# Mutating a minibinder against 3-dehydroquinate dehydratase

The target is 3-dehydroquinate dehydratase from Dyella.

Target sequence: MPHSFRLSQGRDLVTIMIIQGPHASAGSLGNDLLSHLQSLAHAAGRTLELCTCGGLRDFVARVRAVKPTTEFMLLDPGDLAQQVQVHPEAGLGDALDKLATPYIEVHDDSDAALEPRDSSHGAPVATIIINGDLATSYQIALGIALRQLDG

Starting binder sequence: PDRIRIRPVRLKVERLSGGRLRAEFDFSAGGPRTIRINFNFPADDGSPEELLKKILELLNWPDIRLDPEAAERLARAVERFLRR

Predicted complex (target, then binder):
């Protein structure tokens, strides 16, 4: 019986997915930060991937298309967070309610949270808000995610 | 490596509809900016010791460190809330 097949490959290499919306300022991850985050995930036996989205519909589609092998998500809606409140017909709330994958929201504007205070199902594990410091938000979010997955 | 050291400067814990608990923290990381983290926990009986343990474990990772004295202050604040 090949225990090596069950031990090694599919279960020790799992994906943390970042879905990033547009930012008015240069909110994209710099190469050094992304490499650092990927190195931290790799040391914990995971992979980390970045998907950037240009609009609300694309963002919702990415949330709906998440694969069962994705173990955790970091959602960085950026400028889309305000659009979510005005456009419930885009379906982000429904997509998050149906999402089985745990997630953390990151925001660089204190006015830009996706989840209302008395939200329904589908609440994030955490929401991290640091005005003007997206890089620190990603580092904290990944640390929390990896600790959650380590259990 | 330089870890992000955080200490709480404000804490609010509240019960939400549906029985969930939300712990809102403002932390200082030694700069002018405040880090706000809102944790959401599923509905349960909310043992103060178990909630605190979970928060401390989530905040104890290579890039994050909660000051031990701040952890004690946090523990008292959470325990006070859950005993109400």
């Amino acid at each position: 019986m090949p225990h090596s097949f069950r031990l090694s490959q599919g279960r020790d290499l799992v994906t943390i997915m970042i879905i990033q919306g547009p930012h008015a300022s240069a909110g994209s991850l710099g190469n050094d930060l992304l490499s650092h985050l990927q190195s931290l995930a790799h040391a914990a036996g995971r992979t980390l991937e970045l998907c950037t989205c240009g609009g609300l519909r694309d963002f919702v589609a990415r949330v709906r298309a998440v694969k069962p092998t994705t173990e955790f998500m970091l959602l960085d809606p950026g400028d889309l967070a305000q659009q979510v409140q005005v456009h419930p017909e885009a379906g982000l709330g429904d997509a998050l309610d149906k999402l089985a994958t745990p997630y953390i929201e990151v925001h660089d504007d204190s006015d830009a949270a996706l989840e209302p205070r008395d939200s329904s199902h589908g609440a994030p594990v955490a929401t991290i808000i640091i005005n003007g410091d997206l890089a620190t938000s990603y580092q904290i979010a990944l640390g929390i995610a990896l600790r959650q997955l380590d259990g | 490596p330089d870890r992000i050291r955080i200490r709480p400067v404000r804490l609010k814990v509240e019960r939400l509809s549906g029985g969930r608990l939300r712990a809102e923290f403002d932390f200082s990381a030694g700069g002018p900016r405040t880090i706000r983290i809102n944790f959401n926990f599923p509905a349960d009986d909310g043992s103060p010791e178990e909630l605190l343990k979970k928060i401390l474990e989530l905040l104890n990772w290579p890039d994050i460190r909660l000051d031990p004295e701040a952890a004690e202050r946090l523990a008292r604040a959470v325990e006070r809330f859950l005993r109400r």

All structures and binding effects described here are computed, and none of the binders has been made or measured.

## Variant 1: K12I, R20F, W61I

With K12I, R20F and W61I, computed binding goes down, and the variant cannot be placed reliably on the target. In the parent, here the starting binder, Arg20 hydrogen-bonds to the target's Ser119, while Trp61 lies against the target's Gly143, Leu146 and Arg147. Phenylalanine cannot make those bonds, and isoleucine covers less surface than tryptophan. Either loss could matter, as could replacing Lys12, although it has no steady target contact.

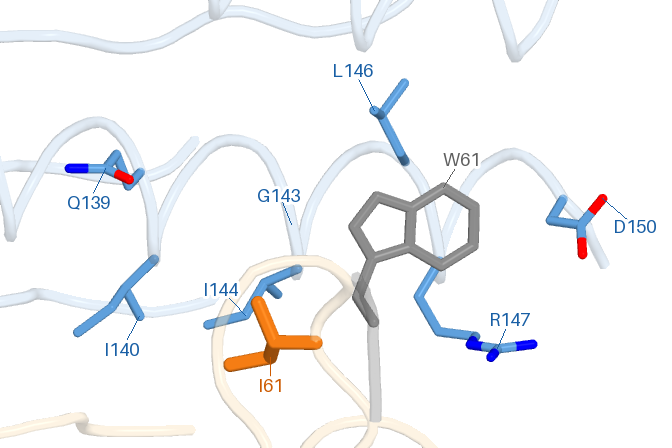
W61I, with the variant overlaid on the parent's pose near target Gly143, Leu146 and Arg147; in close-ups the old side chain is gray, the new one orange and target residues blue. These views use one predicted model apiece and draw its polar contacts as dashes; a bond that most other predictions lack is treated as absent in the text.

## Variant 2: R36Q, F39L, N60H

The combination of R36Q, F39L and N60H ranks level with the parent, which stays. The binder's Gln36 keeps the backbone pairing and packing with target Ile129, and His60 keeps a backbone hydrogen bond to target Arg147. Main-chain bonds can survive a change of side chain, which may explain the tolerance. Leu39 only grazes target Ala126 and Ile144, where phenylalanine was well seated, and binder Ile35 loses target Ile140, with no evident net cost.

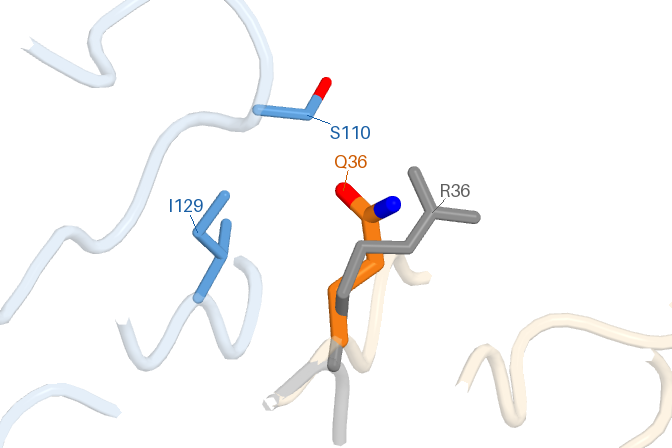
R36Q beside target Ser110 and Ile129.

## Variant 3: R33L, I37T, N38L

Together, R33L, I37T and N38L make a far poorer predicted binder with no dependable pose. All lie in the binder's third strand, which pairs with a target strand. Arg33 had only marginal contacts, Ile37 rested on target Ile128, and Asn38 shared backbone hydrogen bonds with target Thr127. Threonine brings a hydroxyl into a hydrophobic contact, a plausible cost, though its effect cannot be separated from the others.

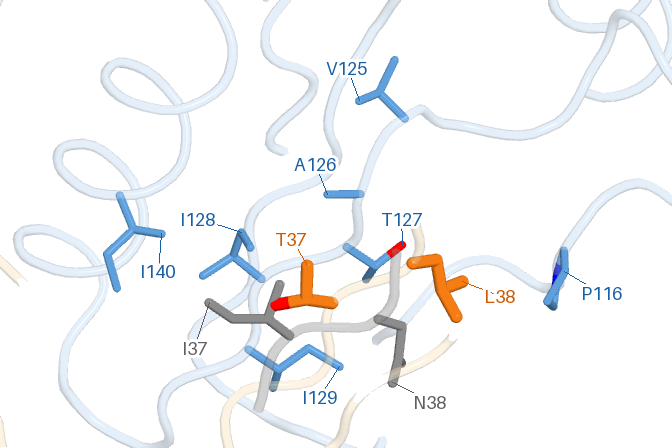
N38L and I37T near target Thr127, Ile128 and Ile140.

## Variant 4: S17G, W61E, D63G

The variant carrying S17G, W61E and D63G scores below the parent, and its placement is uncertain. Glutamate puts a charge where the binder's Trp61 covered the target helix around Gly143. Binder Ser17 and Asp63 only skimmed the target, but glycines in their place may loosen their loops. Both lost packing and added flexibility are possible causes.

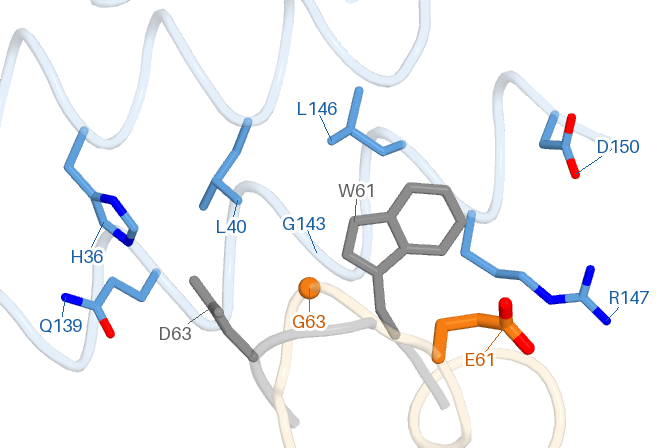
W61E and D63G, with target residues including His36, Leu40, Gly143 and Arg147.

## Variant 5: R22D, I37T, W61N

Computed binding falls steeply with R22D, I37T and W61N, and no trustworthy complex emerges. The mutations reverse the charge of binder Arg22, at the fringe of target Pro116 and Arg117, and put small polar residues against target Ile128 and the helix at Gly143. Both variants containing I37T fare badly, which casts suspicion on it without isolating it.

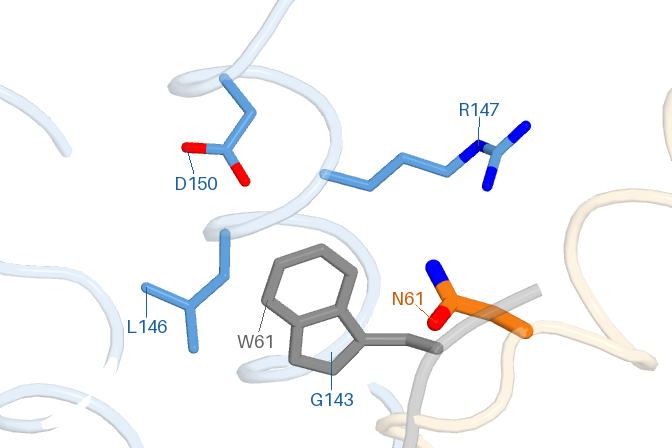
W61N near target Gly143, Leu146 and Arg147.

## Variant 6: R36G, F39R, L58T

R36G, F39R and L58T are together expected to hurt greatly, leaving the pose unresolved. Glycine favors strands poorly and may weaken the pairing of binder position 36 with target Ile129. The binder's Phe39 and Leu58 both rested against target Ile144, so a charged arginine and a short threonine probably strip hydrophobic cover from the same spot.

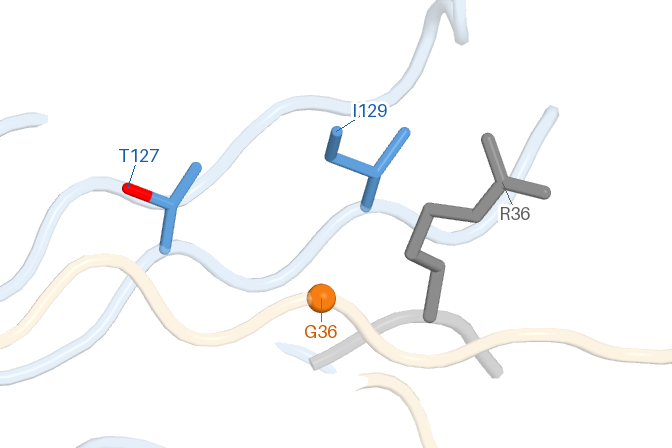
R36G, with the variant overlaid on the parent's pose, beside target Thr127 and Ile129.

## Variant 7: G18P

G18P leaves predicted binding essentially unchanged and is not kept. Neither glycine nor proline at this binder loop position makes a lasting target contact, and the loop appears to accept the stiffer residue. Elsewhere, binder Arg33 settles against target Ile130 without a clear benefit.

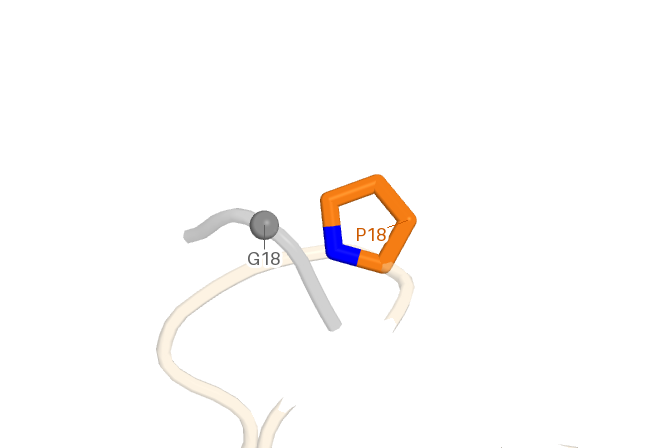
G18P, with no target residue close enough to be drawn.

## Variant 8: I37V

I37V alone ranks worse, and the model no longer settles on a convincing pose. Valine keeps the hydrophobic, beta-branched character of the binder's Ile37 but is one carbon shorter. The contact with target Ile128 therefore seems to need isoleucine's full reach, a reading that also fits the two variants with threonine here.

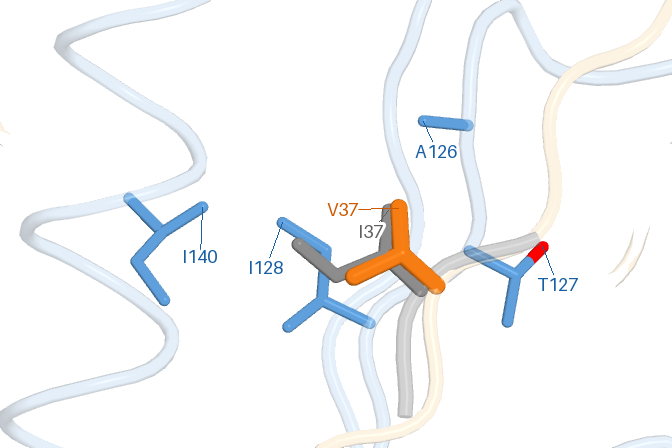
I37V near target Ala126, Thr127, Ile128 and Ile140.

## Variant 9: E24S

With E24S, computed binding holds steady and the parent is retained. Position 24, in the binder's second strand, has no persistent target contact as glutamate or serine, so its charge appears dispensable. Binder Arg33 again gains contact with target Ile130, and again the ranking hardly moves.

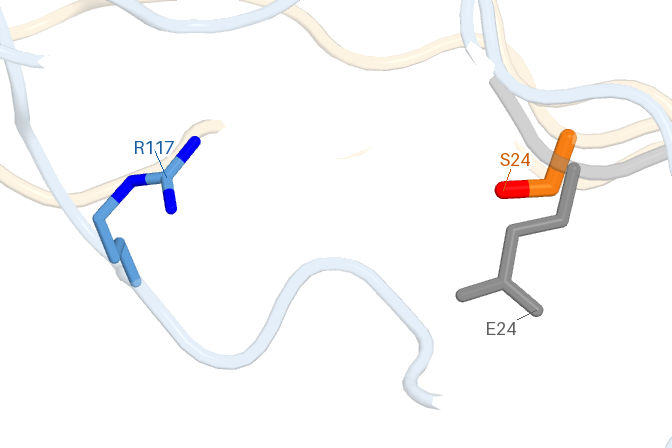
E24S and target Arg117.

## Variant 10: R22W

R22W gives a poorer predicted binder whose position on the target is in doubt. The binder's Arg22 only brushed target Pro116 and Arg117, so the contacts do not explain the drop. A rigid indole may fit this polar edge badly, or the positive charge may matter; the variant containing R22D also lost that charge.

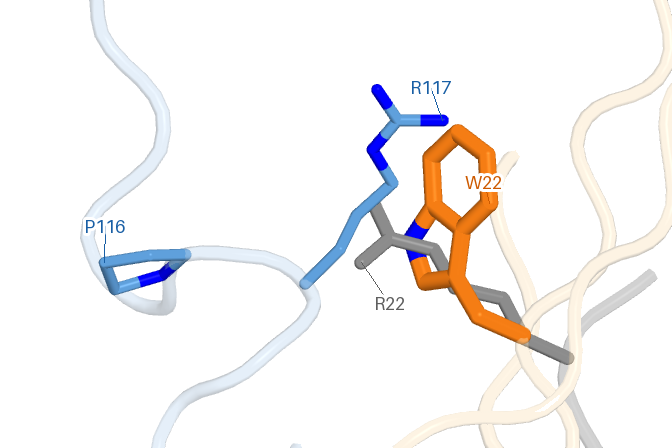
R22W beside target Pro116 and Arg117.

## Variant 11: T34A, W61Q, D63S

Computed binding goes up with T34A, W61Q and D63S, and this variant becomes the parent. Where Trp61 covered target Gly143, Leu146 and Arg147, the binder's Gln61 lies against Ile140 and Gly143 and hydrogen-bonds to the Ile140 backbone. Binder Ser63 lightly touches target Gln139 and Ile140, whereas aspartate skimmed His36 and Leu40. Binder Ala34 stays peripheral, and Ile4 gains target Thr136.

Glutamine may offer a combination of reach and hydrogen-bond donation that isoleucine, glutamate and asparagine lack. Each was tried alongside other mutations, however, so the credit belongs to the set.

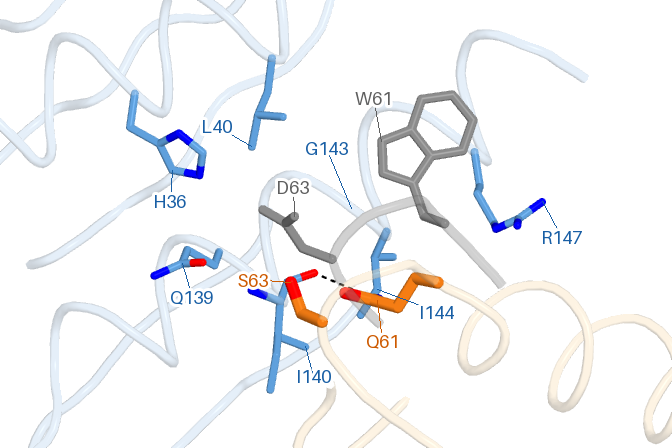
W61Q and D63S, with target residues including Gln139, Ile140 and Gly143.

## Variant 12: N60Q

N60Q scores far below the new parent and yields no reliable pose. The binder's Asn60 made a backbone hydrogen bond to target Arg147, which glutamine could in principle keep. Asparagine may support a loop shape that glutamine does not, but histidine was tolerated here in an earlier background, and the contacts leave the size of the loss unexplained.

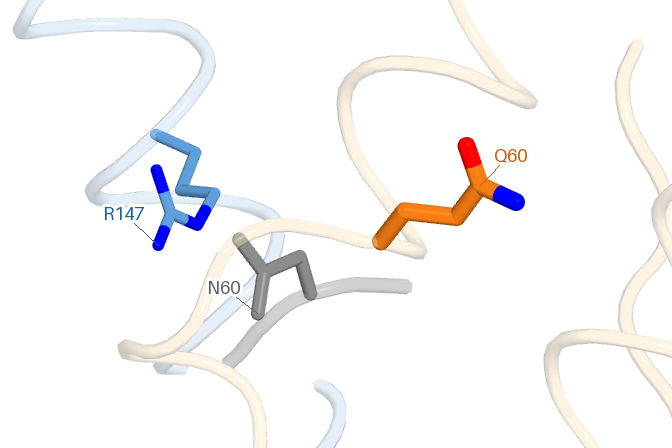
N60Q, with the variant overlaid on the parent's pose, beside target Arg147.

## Variant 13: K54Q

A large fall in computed binding follows K54Q, with the binder's placement left uncertain. Lys54, in the binder's first helix, made only glancing contact with target Gln148, too little to account for the result. Its charge may contribute at longer range or help stabilize the binder itself.

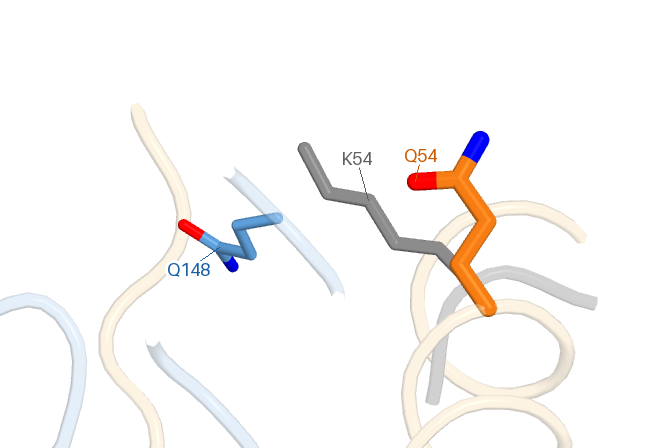
K54Q near target Gln148.

## Variant 14: L58R

L58R is expected to help and is carried forward. The binder's Leu58 lay against target Ile144 and Gln148. Arginine keeps the Ile144 contact and reaches the backbone of target Val125 with a hydrogen bond. A long nonpolar stem with a polar tip seems to suit this site, and the threonine tried earlier lacks that reach. Elsewhere, binder Ile4 meets target Ile130, Ala34 pairs backbones with target Asn131, and Asn38 hydrogen-bonds to target Glu115.

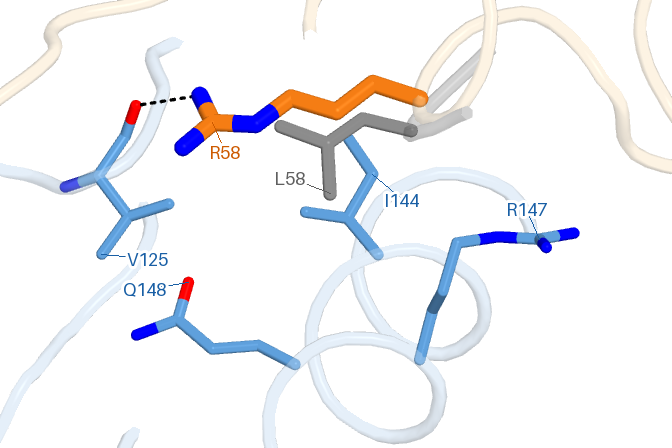
L58R among target Val125, Ile144, Arg147 and Gln148.

## Variant 15: D2R, N38L, P62G

D2R, N38L and P62G rank about even with the parent and are not adopted. Binder Leu38 trades the hydrogen bond to target Glu115 for packing against Thr127, keeping the backbone pairing. Binder Arg2 stays clear of the target, Gly62 just reaches it, and Arg58 and Gln61 add contacts with target Val125 and Ile144, respectively. Losses may offset these gains, including binder Ile4's contact with target Ile130 and Glu57's bond to target Arg147.

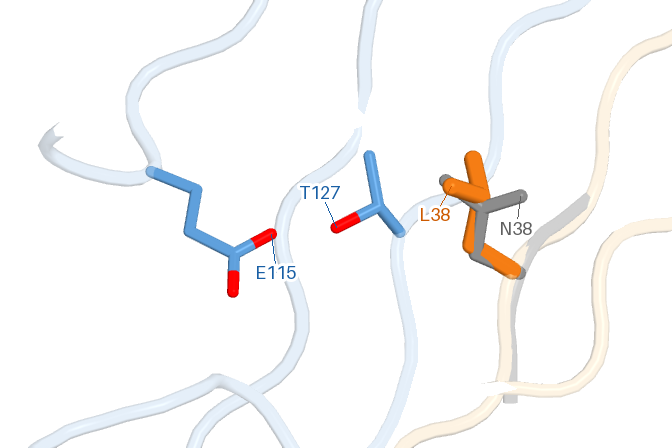
N38L beside target Glu115 and Thr127.

## Variant 16: I4V, R20K, R36F

The variant with I4V, R20K and R36F ranks worse. The binder's shorter Val4 retains target Ile130 but loses Ile140, and Lys20 bonds to the backbone of target Ser120 instead of Ser119. Binder Phe36 preserves the pairing with target Ile129 but replaces a hydrogen bond to the Ser110 backbone with packing. Any of these modest changes could contribute.

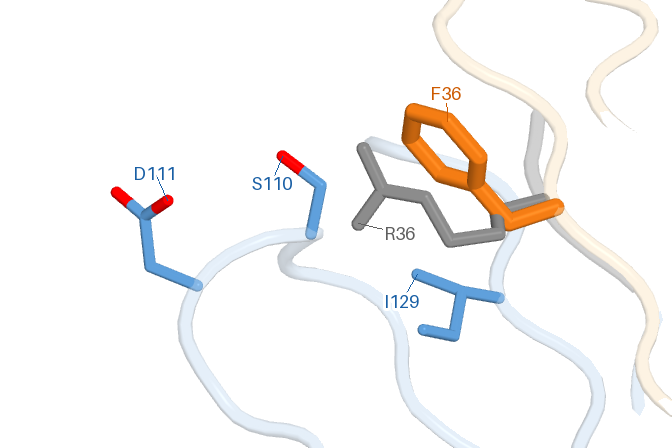
R36F near target Ser110, Asp111 and Ile129.

## Variant 17: N38I, R58Y, R80E

N38I, R58Y and R80E produce a better predicted binder, which becomes the parent. Binder Ile38 gives up the bond to target Glu115 but rests against Thr127 and keeps the backbone pairing. Tyr58 exchanges arginine's bond to target Val125 for broad contact with Ile144, Arg147 and Gln148, plus a hydrogen bond to Gln148. Binder position 80 remains away from the interface.

Elsewhere, binder Arg33 and Ser63 gain packing, while Ile4, Ala34 and Arg36 give up contacts. A strand-favoring isoleucine and a ring across the target helix are both plausible contributors, but neither is isolated.

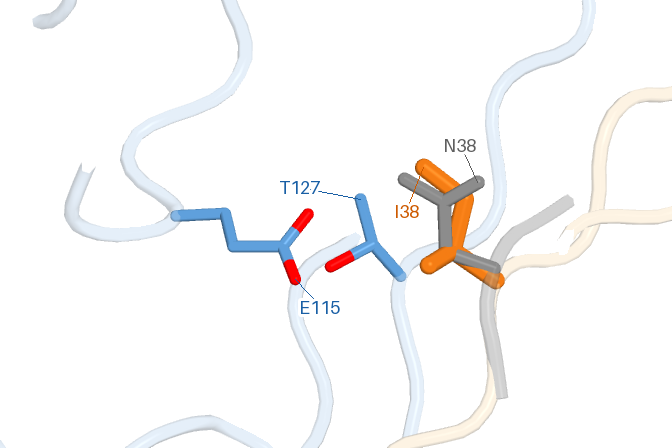
N38I beside target Glu115 and Thr127.

## Variant 18: I38L

With I38L, computed binding drops sharply, so isoleucine stays. The binder's Leu38 makes the same kinds of contact with target Thr127. Binder Ser63 loses target Gln139 while Ala34 regains its pairing with target Asn131, hardly enough to explain the fall. Beta-branching may hold the strand in shape better. Leucine was tolerated as a replacement for asparagine in variant 15, so the inference is an advantage for isoleucine in this background.

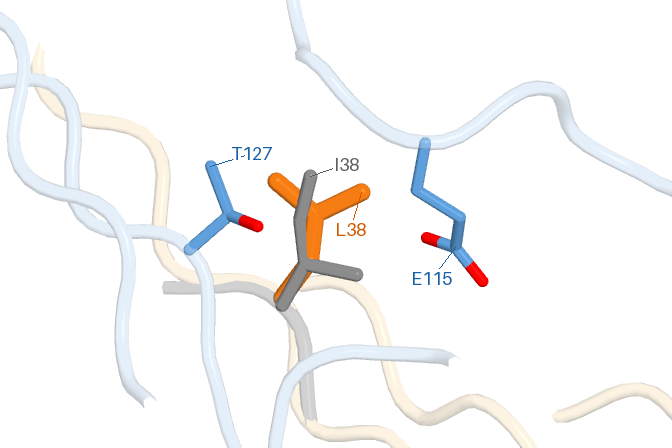
I38L beside target Glu115 and Thr127.

## The final design

The best design is variant 17, which carries T34A, N38I, L58Y, W61Q, D63S and R80E. It ranks far above the starting binder, and its interface is modelled with confidence.

Final binder sequence: PDRIRIRPVRLKVERLSGGRLRAEFDFSAGGPRAIRIIFNFPADDGSPEELLKKILEYLNQPSIRLDPEAAERLARAVEEFLRR

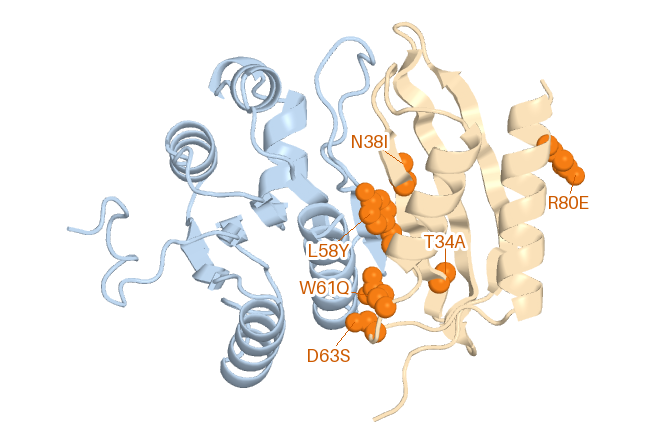
The whole final complex, with the target pale blue, the binder pale orange and side chains that differ from the start as orange spheres.

## What this target wants from a binder

The predictions favor a binder strand paired with the target from Val125 to Ile129, through the backbones of binder positions 36, 38 and 40. Hydrophobic side chains support this pairing: Ile35 against target Ile130, Ile37 against Ile128, Ile38 against Thr127, and Phe39 against Ala126 and Ile144. Isoleucine is preferred over valine at 37 and over leucine at 38, while Gln36 and Leu39 appear tolerable.

On the target helix, the predictions favor a long side chain at binder position 58 that covers Ile144 and also makes a hydrogen bond, as tyrosine and arginine do. In the best design, binder Gln61 bonds to the Ile140 backbone, Ile64 adds hydrophobic cover to the same residue, and the backbones of Glu57 and Asn60 hold target Arg147. At the edges, binder Arg20 and Arg22 form salt bridges with target Glu115, and Arg33 with Asp133.

The predictions argue against shortening Ile37, placing tryptophan at 22, or putting glutamine in place of Lys54 or Asn60. Less certainly, they discourage glycine in the pairing strand and a charge at 39. Even conservative substitutions can carry a large predicted cost against this target.